Scientist: The target is a DUF1731 domain-containing protein from Verrucomicrobiota, with the sequence MWFNASSATIYRHSLDRDMDEATGEIDPVPEGGPRNKWEFSVDVVNRWERALFEATTPDTRRIAMRLSMVFGTGAGGVFEAFRNITRRGLGGTQGPGTQYVSWLHVEDFLRMLDWCLDHEQLSGPVNMCSPNPMPNREFMRVFREACGVKLGLPASAWMLEIGAFFMRTETELLLKSRRVVPGKLLDSGFKLNHPIWPEAAKEIERSWRD

The starting minibinder is SEKEYFVNDGDGEEGFVSEATLKEAIKLNKDSIEFLKKLPESETTKEFIKVLEKQIEIFEEYLS

Structure prediction before any mutation:
Amino acid sequence: MWFNASSATIYRHSLDRDMDEATGEIDPVPEGGPRNKWEFSVDVVNRWERALFEATTPDTRRIAMRLSMVFGTGAGGVFEAFRNITRRGLGGTQGPGTQYVSWLHVEDFLRMLDWCLDHEQLSGPVNMCSPNPMPNREFMRVFREACGVKLGLPASAWMLEIGAFFMRTETELLLKSRRVVPGKLLDSGFKLNHPIWPEAAKEIERSWRD
Amino acid sequence: SEKEYFVNDGDGEEGFVSEATLKEAIKLNKDSIEFLKKLPESETTKEFIKVLEKQIEIFEEYLS
């Protein structure tokens, strides 16, 4: 079995419906090539997945992991970046706040990898995310509550912090509405230990402090 | 010694923040606008910039 990193950024911006592996719309890239940062990111992901599935390895099961933002206690990670800004009173709504955030607890990410190893029917593109994406406004409010901070000025520092962390390819993490659900994993019977952001955020914050 | 301002965070919370915190929020939003302007123009980036400009205007009004 062969895992290859991919990205949920491949899906189009969506405020109105969930994107799963079967019905999700791939964000379009013109035949002449990408014209902007979003089209470039999608083009890169398309090239990654094409290279994976066009390889002539007929006896190898292949999985493209369409990753969301993975949250855990690792130093220099996304959770730490969000926590630092939030504790300074600057963890408010980012931009319009209507754009959806797709996320995943790191424990469930590792469990998803093990699940794929044990379930041979899983192949091709697999969304690795929580089934409960939410608008940025709500995501940030819950994050502040987990950190014990009520007041959060709407200061869009997250774009700069996240962009620096993920280089240029991930600078749109908070701009693009990522409303993605793990269709294949759920259909195969996978159960997340941390499907709900309020509980996940509190658990990670507690583990961070410990 | 540091002047404080009573603000609304736009998400249902009110409280006092320092002048330094308000100025930092303004700077961060201005820096984000400059970053967004380096990206190719899109409807998403236009909407983001409009929101950031409005937020800066509100914060500057507190300081005036």

Colleague: All the structures and effects on binding here are informed guesses from a prediction model, not measurements.

Scientist: Is the binder substitution D11->E predicted to improve binding?

Colleague: No, it's a large predicted regression against the template, our best design so far, which is currently the starting one. D11 sits in a loop and forms salt bridges with target R137 and R144. Glutamate keeps the charge, yet the variant finds no reliable binding pose, so side-chain length may matter too.

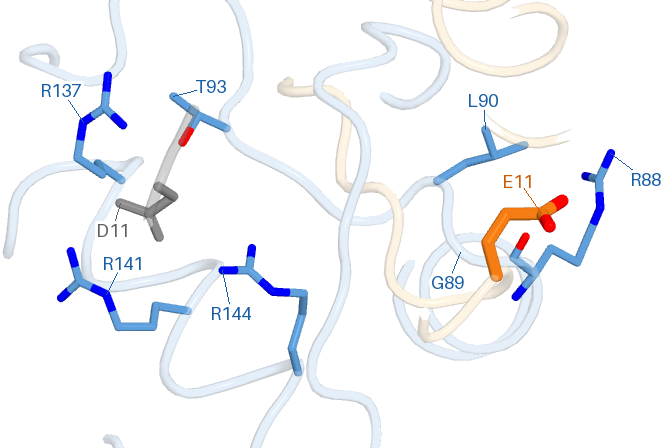
D11->E is overlaid on the template's pose near target R137, R141 and R144, with the old side chain gray, the new one orange and target residues blue. In every panel, a dashed line is a polar contact in that particular model; the description keeps to bonds found in a majority of the models.

Scientist: Do E13->L, L28->F and L36->F together undermine what the template does well?

Colleague: Yes, severely, by the prediction. Loop residue E13 lies against target K150 and L151. In helix 1, L28 meets target A155 and A157, and L36 meets M159 and L175. Removing an acid beside a lysine could hurt, as could crowding those sites with rings, but the variant doesn't dock convincingly and we can't separate the causes.

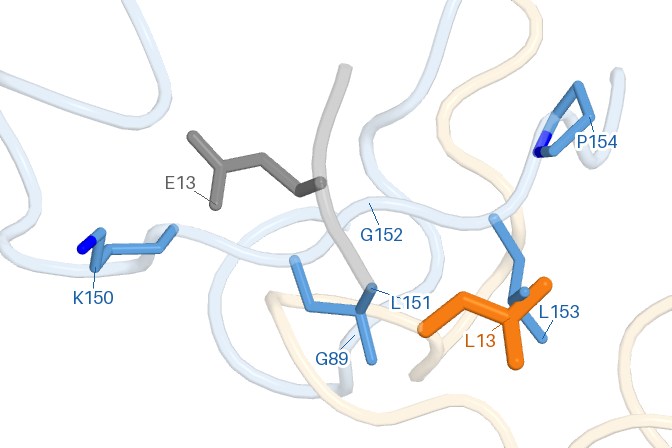
E13->L is overlaid on the template's pose near target K150 and L151.

Scientist: What's the expected effect of F48->Q?

Colleague: Negative. From helix 2, F48 covers target Q94, G95, P96, M159 and L175. Glutamine leaves the pose uncertain, presumably because a polar amide is a poor replacement for a broad ring on that largely nonpolar surface.

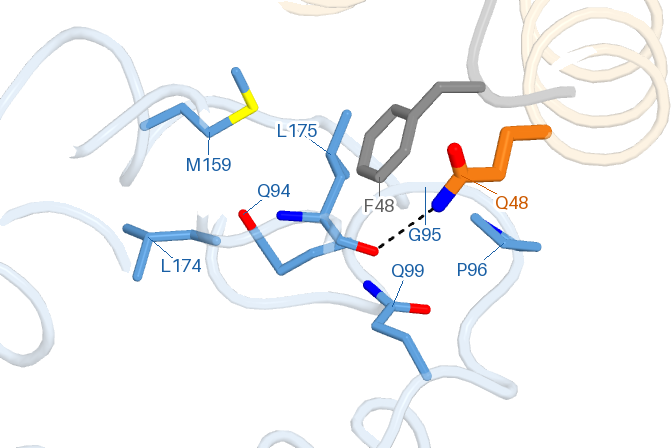
F48->Q is shown with target Q94, G95, P96, M159 and L175.

Scientist: Give me a call on D9->E, L22->M and E47->S: keep, cut or indifferent?

Colleague: Cut; predicted binding worsens sharply, with no dependable pose. The binder's loop residue D9 contacts target L151 and G152 and hydrogen-bonds to the G152 backbone. L22 in helix 1 only grazes target L153, while E47 in helix 2 rests against P96. Any of the three substitutions could contribute.

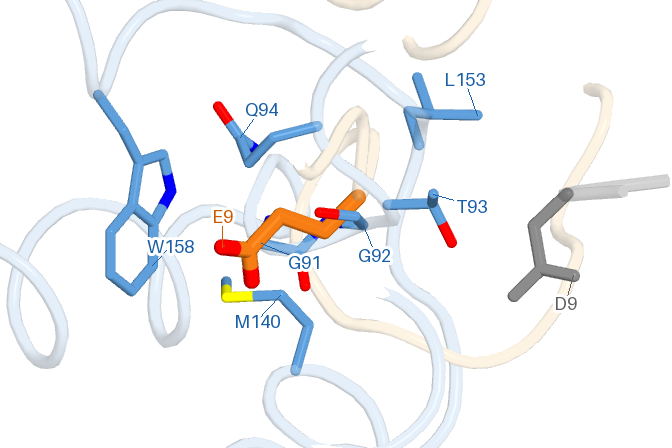
D9->E is overlaid on the template's pose near target Q94, L153 and W158.

Scientist: Does the T21->P variant represent an improvement?

Colleague: No, the model predicts a major regression and can't place the binder reliably. T21 only brushes target R88, L90 and L153, but it lies in helix 1. Proline lacks a backbone amide hydrogen, so it may distort the helix that carries many other contacts.

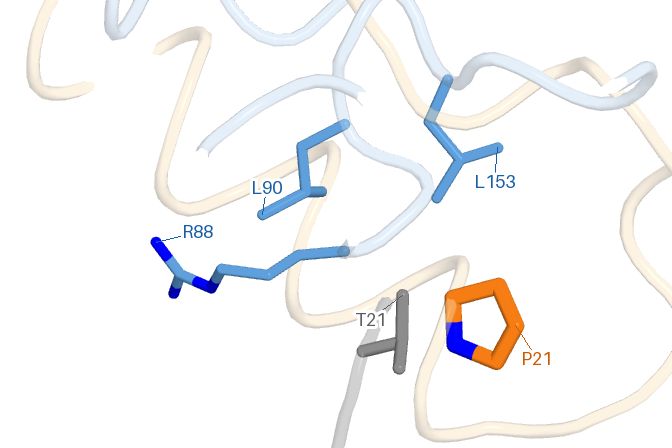
T21->P is overlaid on the template's pose near target R88, L90 and L153.

Scientist: Would E43->D undermine the template?

Colleague: Yes, it's predicted to bind worse, and its placement is uncertain. E43 in helix 2 has no consistent contact with the target, so the interface doesn't explain this. Aspartate is generally less at home in a helix than glutamate, which is one possibility.

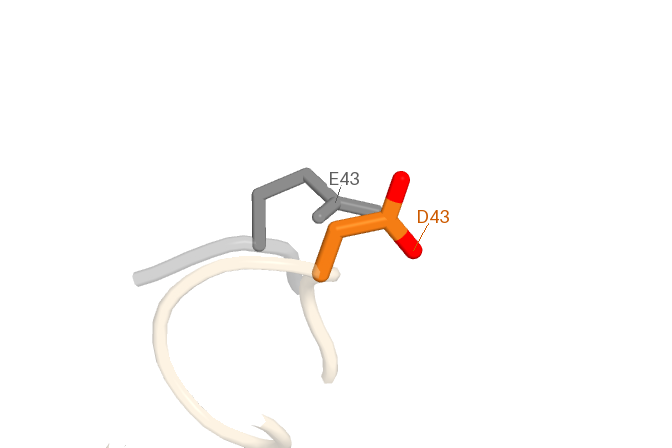
E43->D is overlaid on the template's pose, with no target residue close enough to draw.

Scientist: How would you sum up the effect of D9->Q?

Colleague: Strongly negative, in the model. No convincing pose replaces the one where D9 bonds to the target's G152 backbone. Glutamine is both longer and neutral, and either difference might upset that close approach.

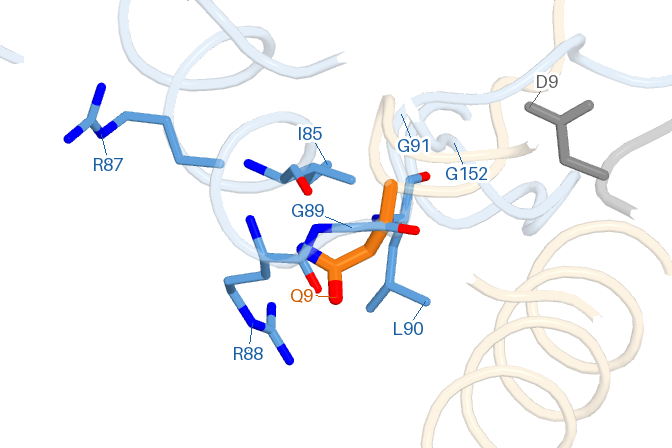
D9->Q is overlaid on the template's pose near target R88, L90 and G152.

Scientist: Keep, cut or indifferent on E13->R, L36->M and F48->Y?

Colleague: Cut; expected binding falls steeply and the docking is unresolved. R13 would put a positive charge beside target K150. M36 would bring a more flexible chain to target M159 and L175, and Y48 would add a hydroxyl to the ring covering G95 and P96. This variant can't tell us whether tyrosine alone is tolerated.

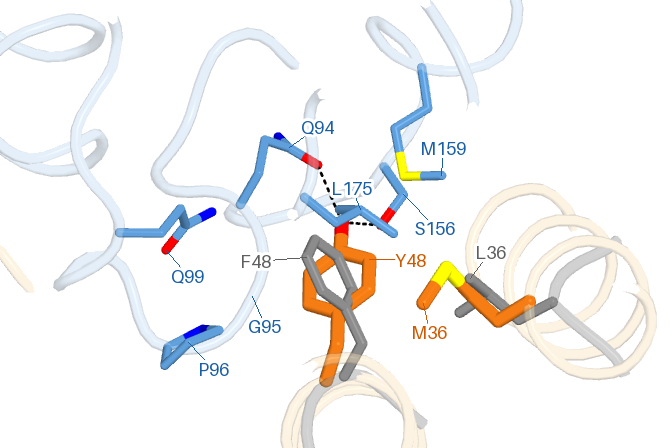
F48->Y and L36->M are shown with target G95, P96, M159 and L175.

Scientist: Do E24->F, S42->N and E47->K improve binding?

Colleague: No, they're a large predicted step back, without a trustworthy pose. In helix 1, E24 forms a salt bridge with target R88 and touches L90, and phenylalanine can't supply that charge. Loop residue S42 makes no lasting target contact, and K47 reverses the charge beside target P96. The salt bridge is a plausible suspect, but it isn't isolated here.

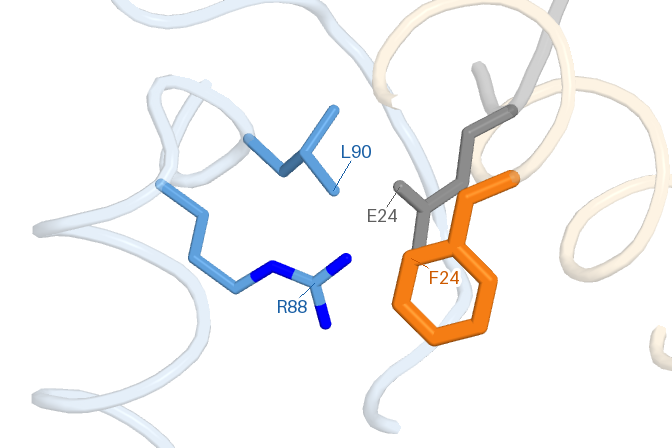
E24->F is shown with target R88 and L90.

Scientist: Do T21->S, L36->V and Q55->M undermine the template's binding?

Colleague: Yes, badly, according to the model, which settles on no clear pose. S21 drops a methyl at the interface's edge, V36 shortens the reach toward target M159 and L175, and M55 replaces the helix 2 amide lying against target P154. Their individual effects are unknown.

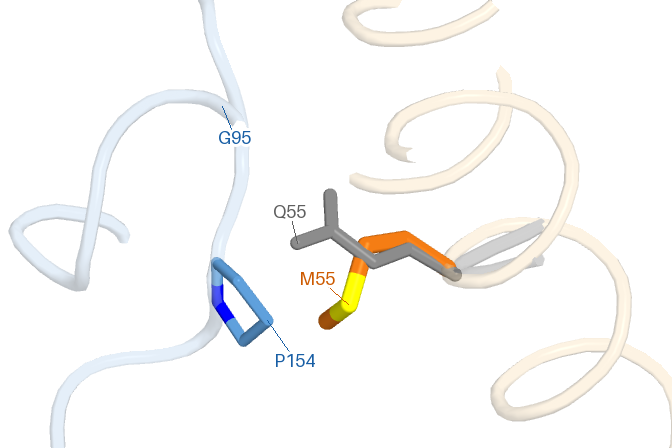
Q55->M is overlaid on the template's pose near target G95 and P154.

Scientist: And D9->E by itself?

Colleague: Negative, as predicted, though less so than alongside L22->M and E47->S. The binder adopts a different pose, where E9 has no persistent target contact and the bond to G152 is gone. Since glutamine also fares poorly, aspartate's short reach seems important here.

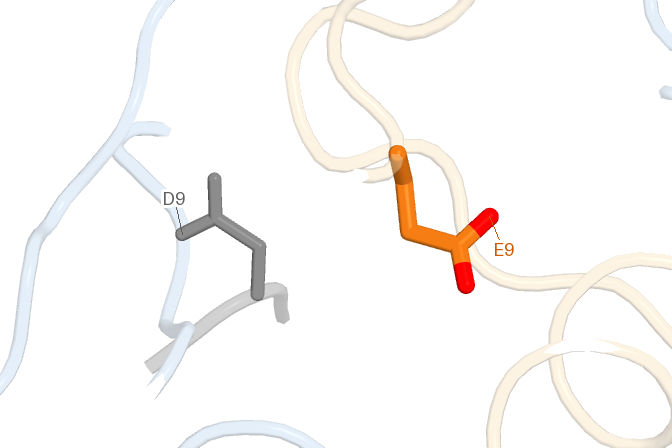
D9->E is shown with the template overlaid on the variant's pose, and no target residue is close enough to draw.

Scientist: What's your call on P40->E?

Colleague: Keep; predicted binding improves, and this becomes the template. Position 40 is in the loop between the binder's helices, and it touches target N36 as either proline or glutamate, so the contacts don't explain the gain. A freer backbone might help, or a negative charge near target R35 and K37, though no salt bridge from E40 appears.

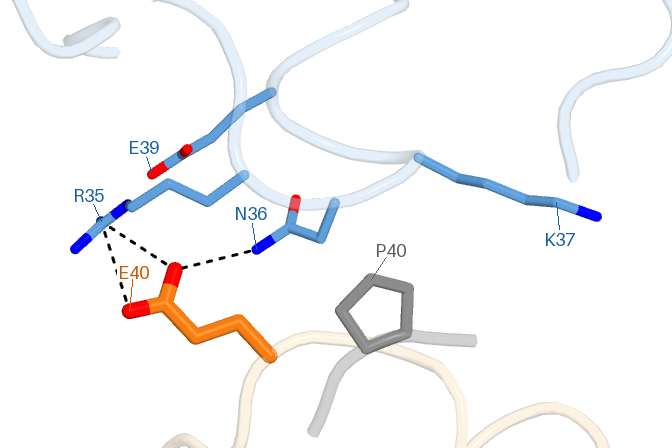
P40->E is shown with target R35, N36 and K37.

Scientist: With E40 in place, is E14->L an improvement?

Colleague: No, it's a big predicted regression, with no well-defined pose. E14 is in strand 2 and makes only glancing contact with target L151. Leucine might look like a natural partner for that residue, and so light a contact hardly accounts for the loss.

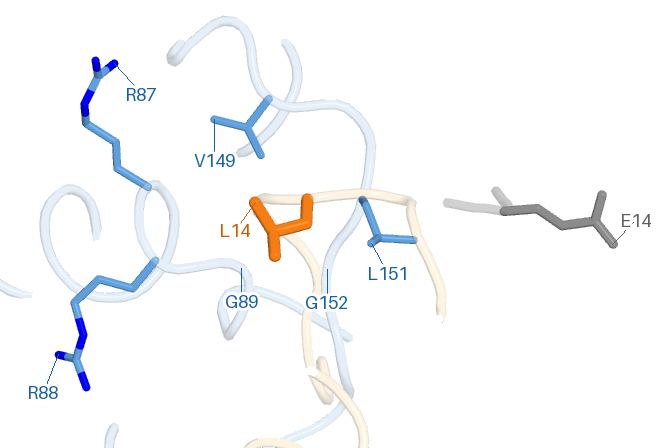
E14->L is overlaid on the template's pose near target R88, L151 and G152.

Scientist: Does F48->M undermine the template?

Colleague: Yes, predicted binding drops heavily. In this template F48 lies against target G95, P96, Q99 and L175. With methionine the binder shifts, and position 48 no longer holds any steady contact. Taken with glutamine, that suggests a flexible chain can't stand in for the flat ring, even when it's hydrophobic.

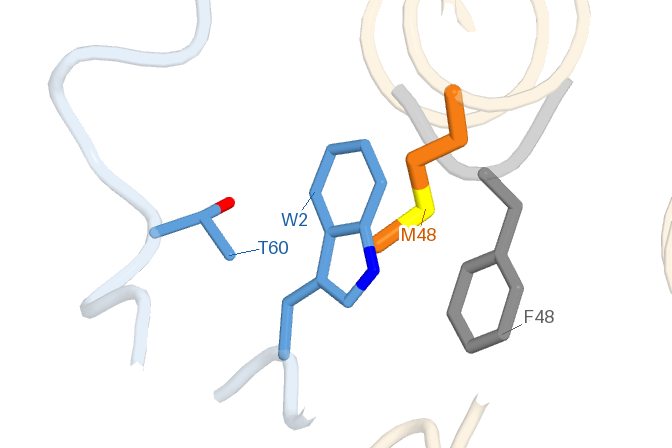
F48->M is shown near target W2 and T60, with the template overlaid on the variant's pose.

Scientist: A verdict on the effect of V17->A?

Colleague: Negative, and the predicted loss is large. V17 in strand 2 nestles against target L153. The variant binds in another pose, with A17 beside target T169 and E170. Valine's branched side chain probably supports both the strand and its hydrophobic contact better than a lone methyl can.

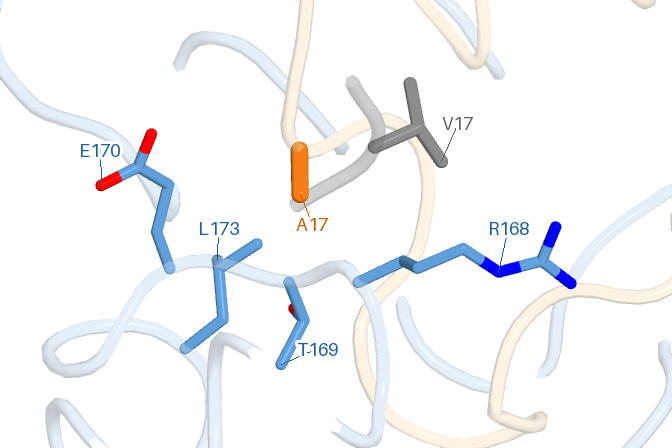
V17->A is shown near target T169 and E170, with the template overlaid on the variant's pose.

Scientist: Keep, cut or indifferent on E14->S?

Colleague: Cut; modelled binding worsens. The pose shifts, and position 14 goes from skimming target L151 to skimming M69 and V78. Binder D11 also loses the template's salt bridge to target R141, T21 leaves target L90, and N29 loses its hydrogen bond to the target's S156 backbone. Both serine and leucine remove a negative charge, so E14 may help orient the binder against this basic surface.

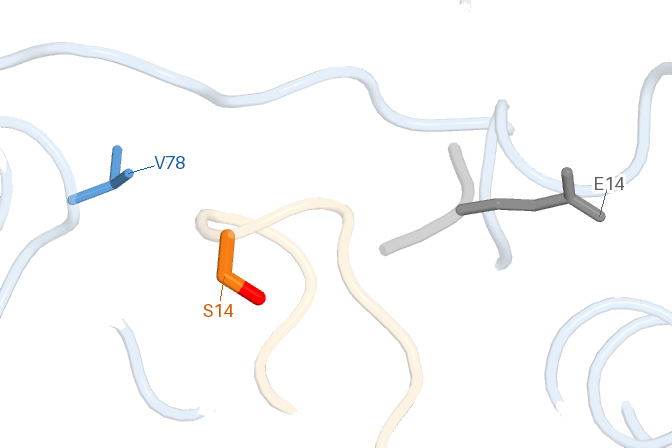
E14->S is shown near target V78, with the template overlaid on the variant's pose.

Scientist: Do A20->S, T44->I and F48->W represent an improvement?

Colleague: Yes, a predicted improvement, and all three carry forward. Position 20 in helix 1 has no regular target contact before or after. In helix 2, T44 only grazes target H13 in the template, whereas I44 sits against H13, W38 and L175. W48 keeps target G95, P96 and L175, gives up Q99 and reaches Q94 and M159, as F48 does in the starting design. Binder L52 also gains contact with target S156. More hydrophobic bulk plausibly fills this surface better, but no single substitution can take the credit.

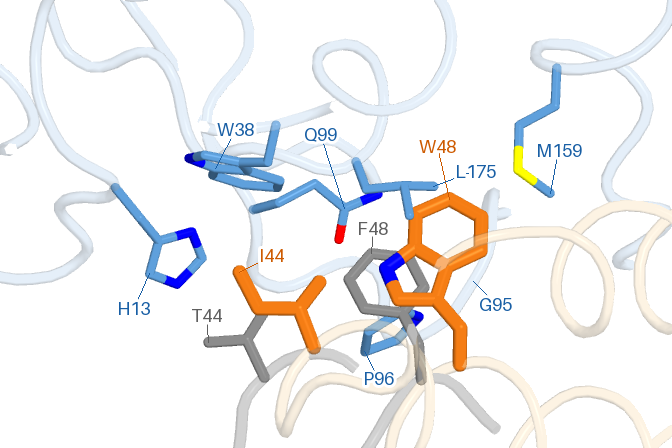
F48->W and T44->I are shown with target H13, W38, G95, P96, M159 and L175.

Scientist: Which design is best overall?

Colleague: The one combining A20->S, P40->E, T44->I and F48->W. It's predicted to bind far better than the start, with a confidently modelled interface. Its sequence is SEKEYFVNDGDGEEGFVSESTLKEAIKLNKDSIEFLKKLEESEITKEWIKVLEKQIEIFEEYLS

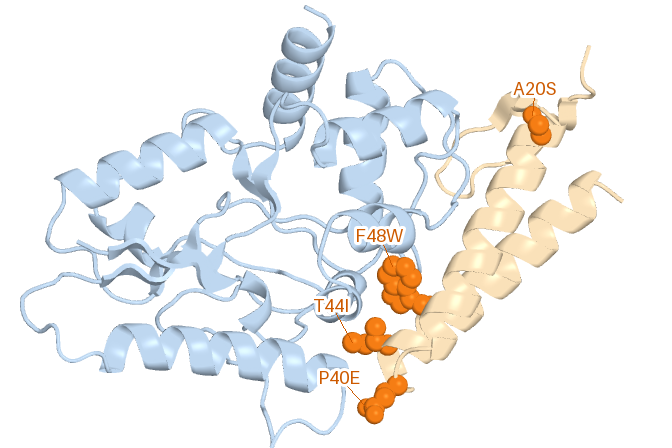
The whole final complex shows the target in pale blue, the binder in pale orange and the side chains that differ from the start as orange spheres.

Scientist: So what does this target want from a binder?

Colleague: The predictions favor a hydrophobic center with acidic residues around it. A large aromatic at binder position 48 covers target G95, P96, M159 and L175, with tryptophan there and isoleucine at 44 in the best design. Binder F35 and L36 also meet target M159, while V17, L28 and F59 line the target's L151 to A157 stretch. Binder D9, N29 and S32 hydrogen-bond to that stretch's backbone.

Among the acids, binder D11 pairs with target R141 and R144, E13 with K150, and E24 with R88, although substitutions at 13 and 24 appear only in combinations. Glutamate is also favored at 14, 40 and 43, for reasons the contacts leave unclear. The predictions argue against lengthening the aspartates at 9 and 11, shrinking V17, putting proline at 21, or trading the ring at 48 for a flexible chain.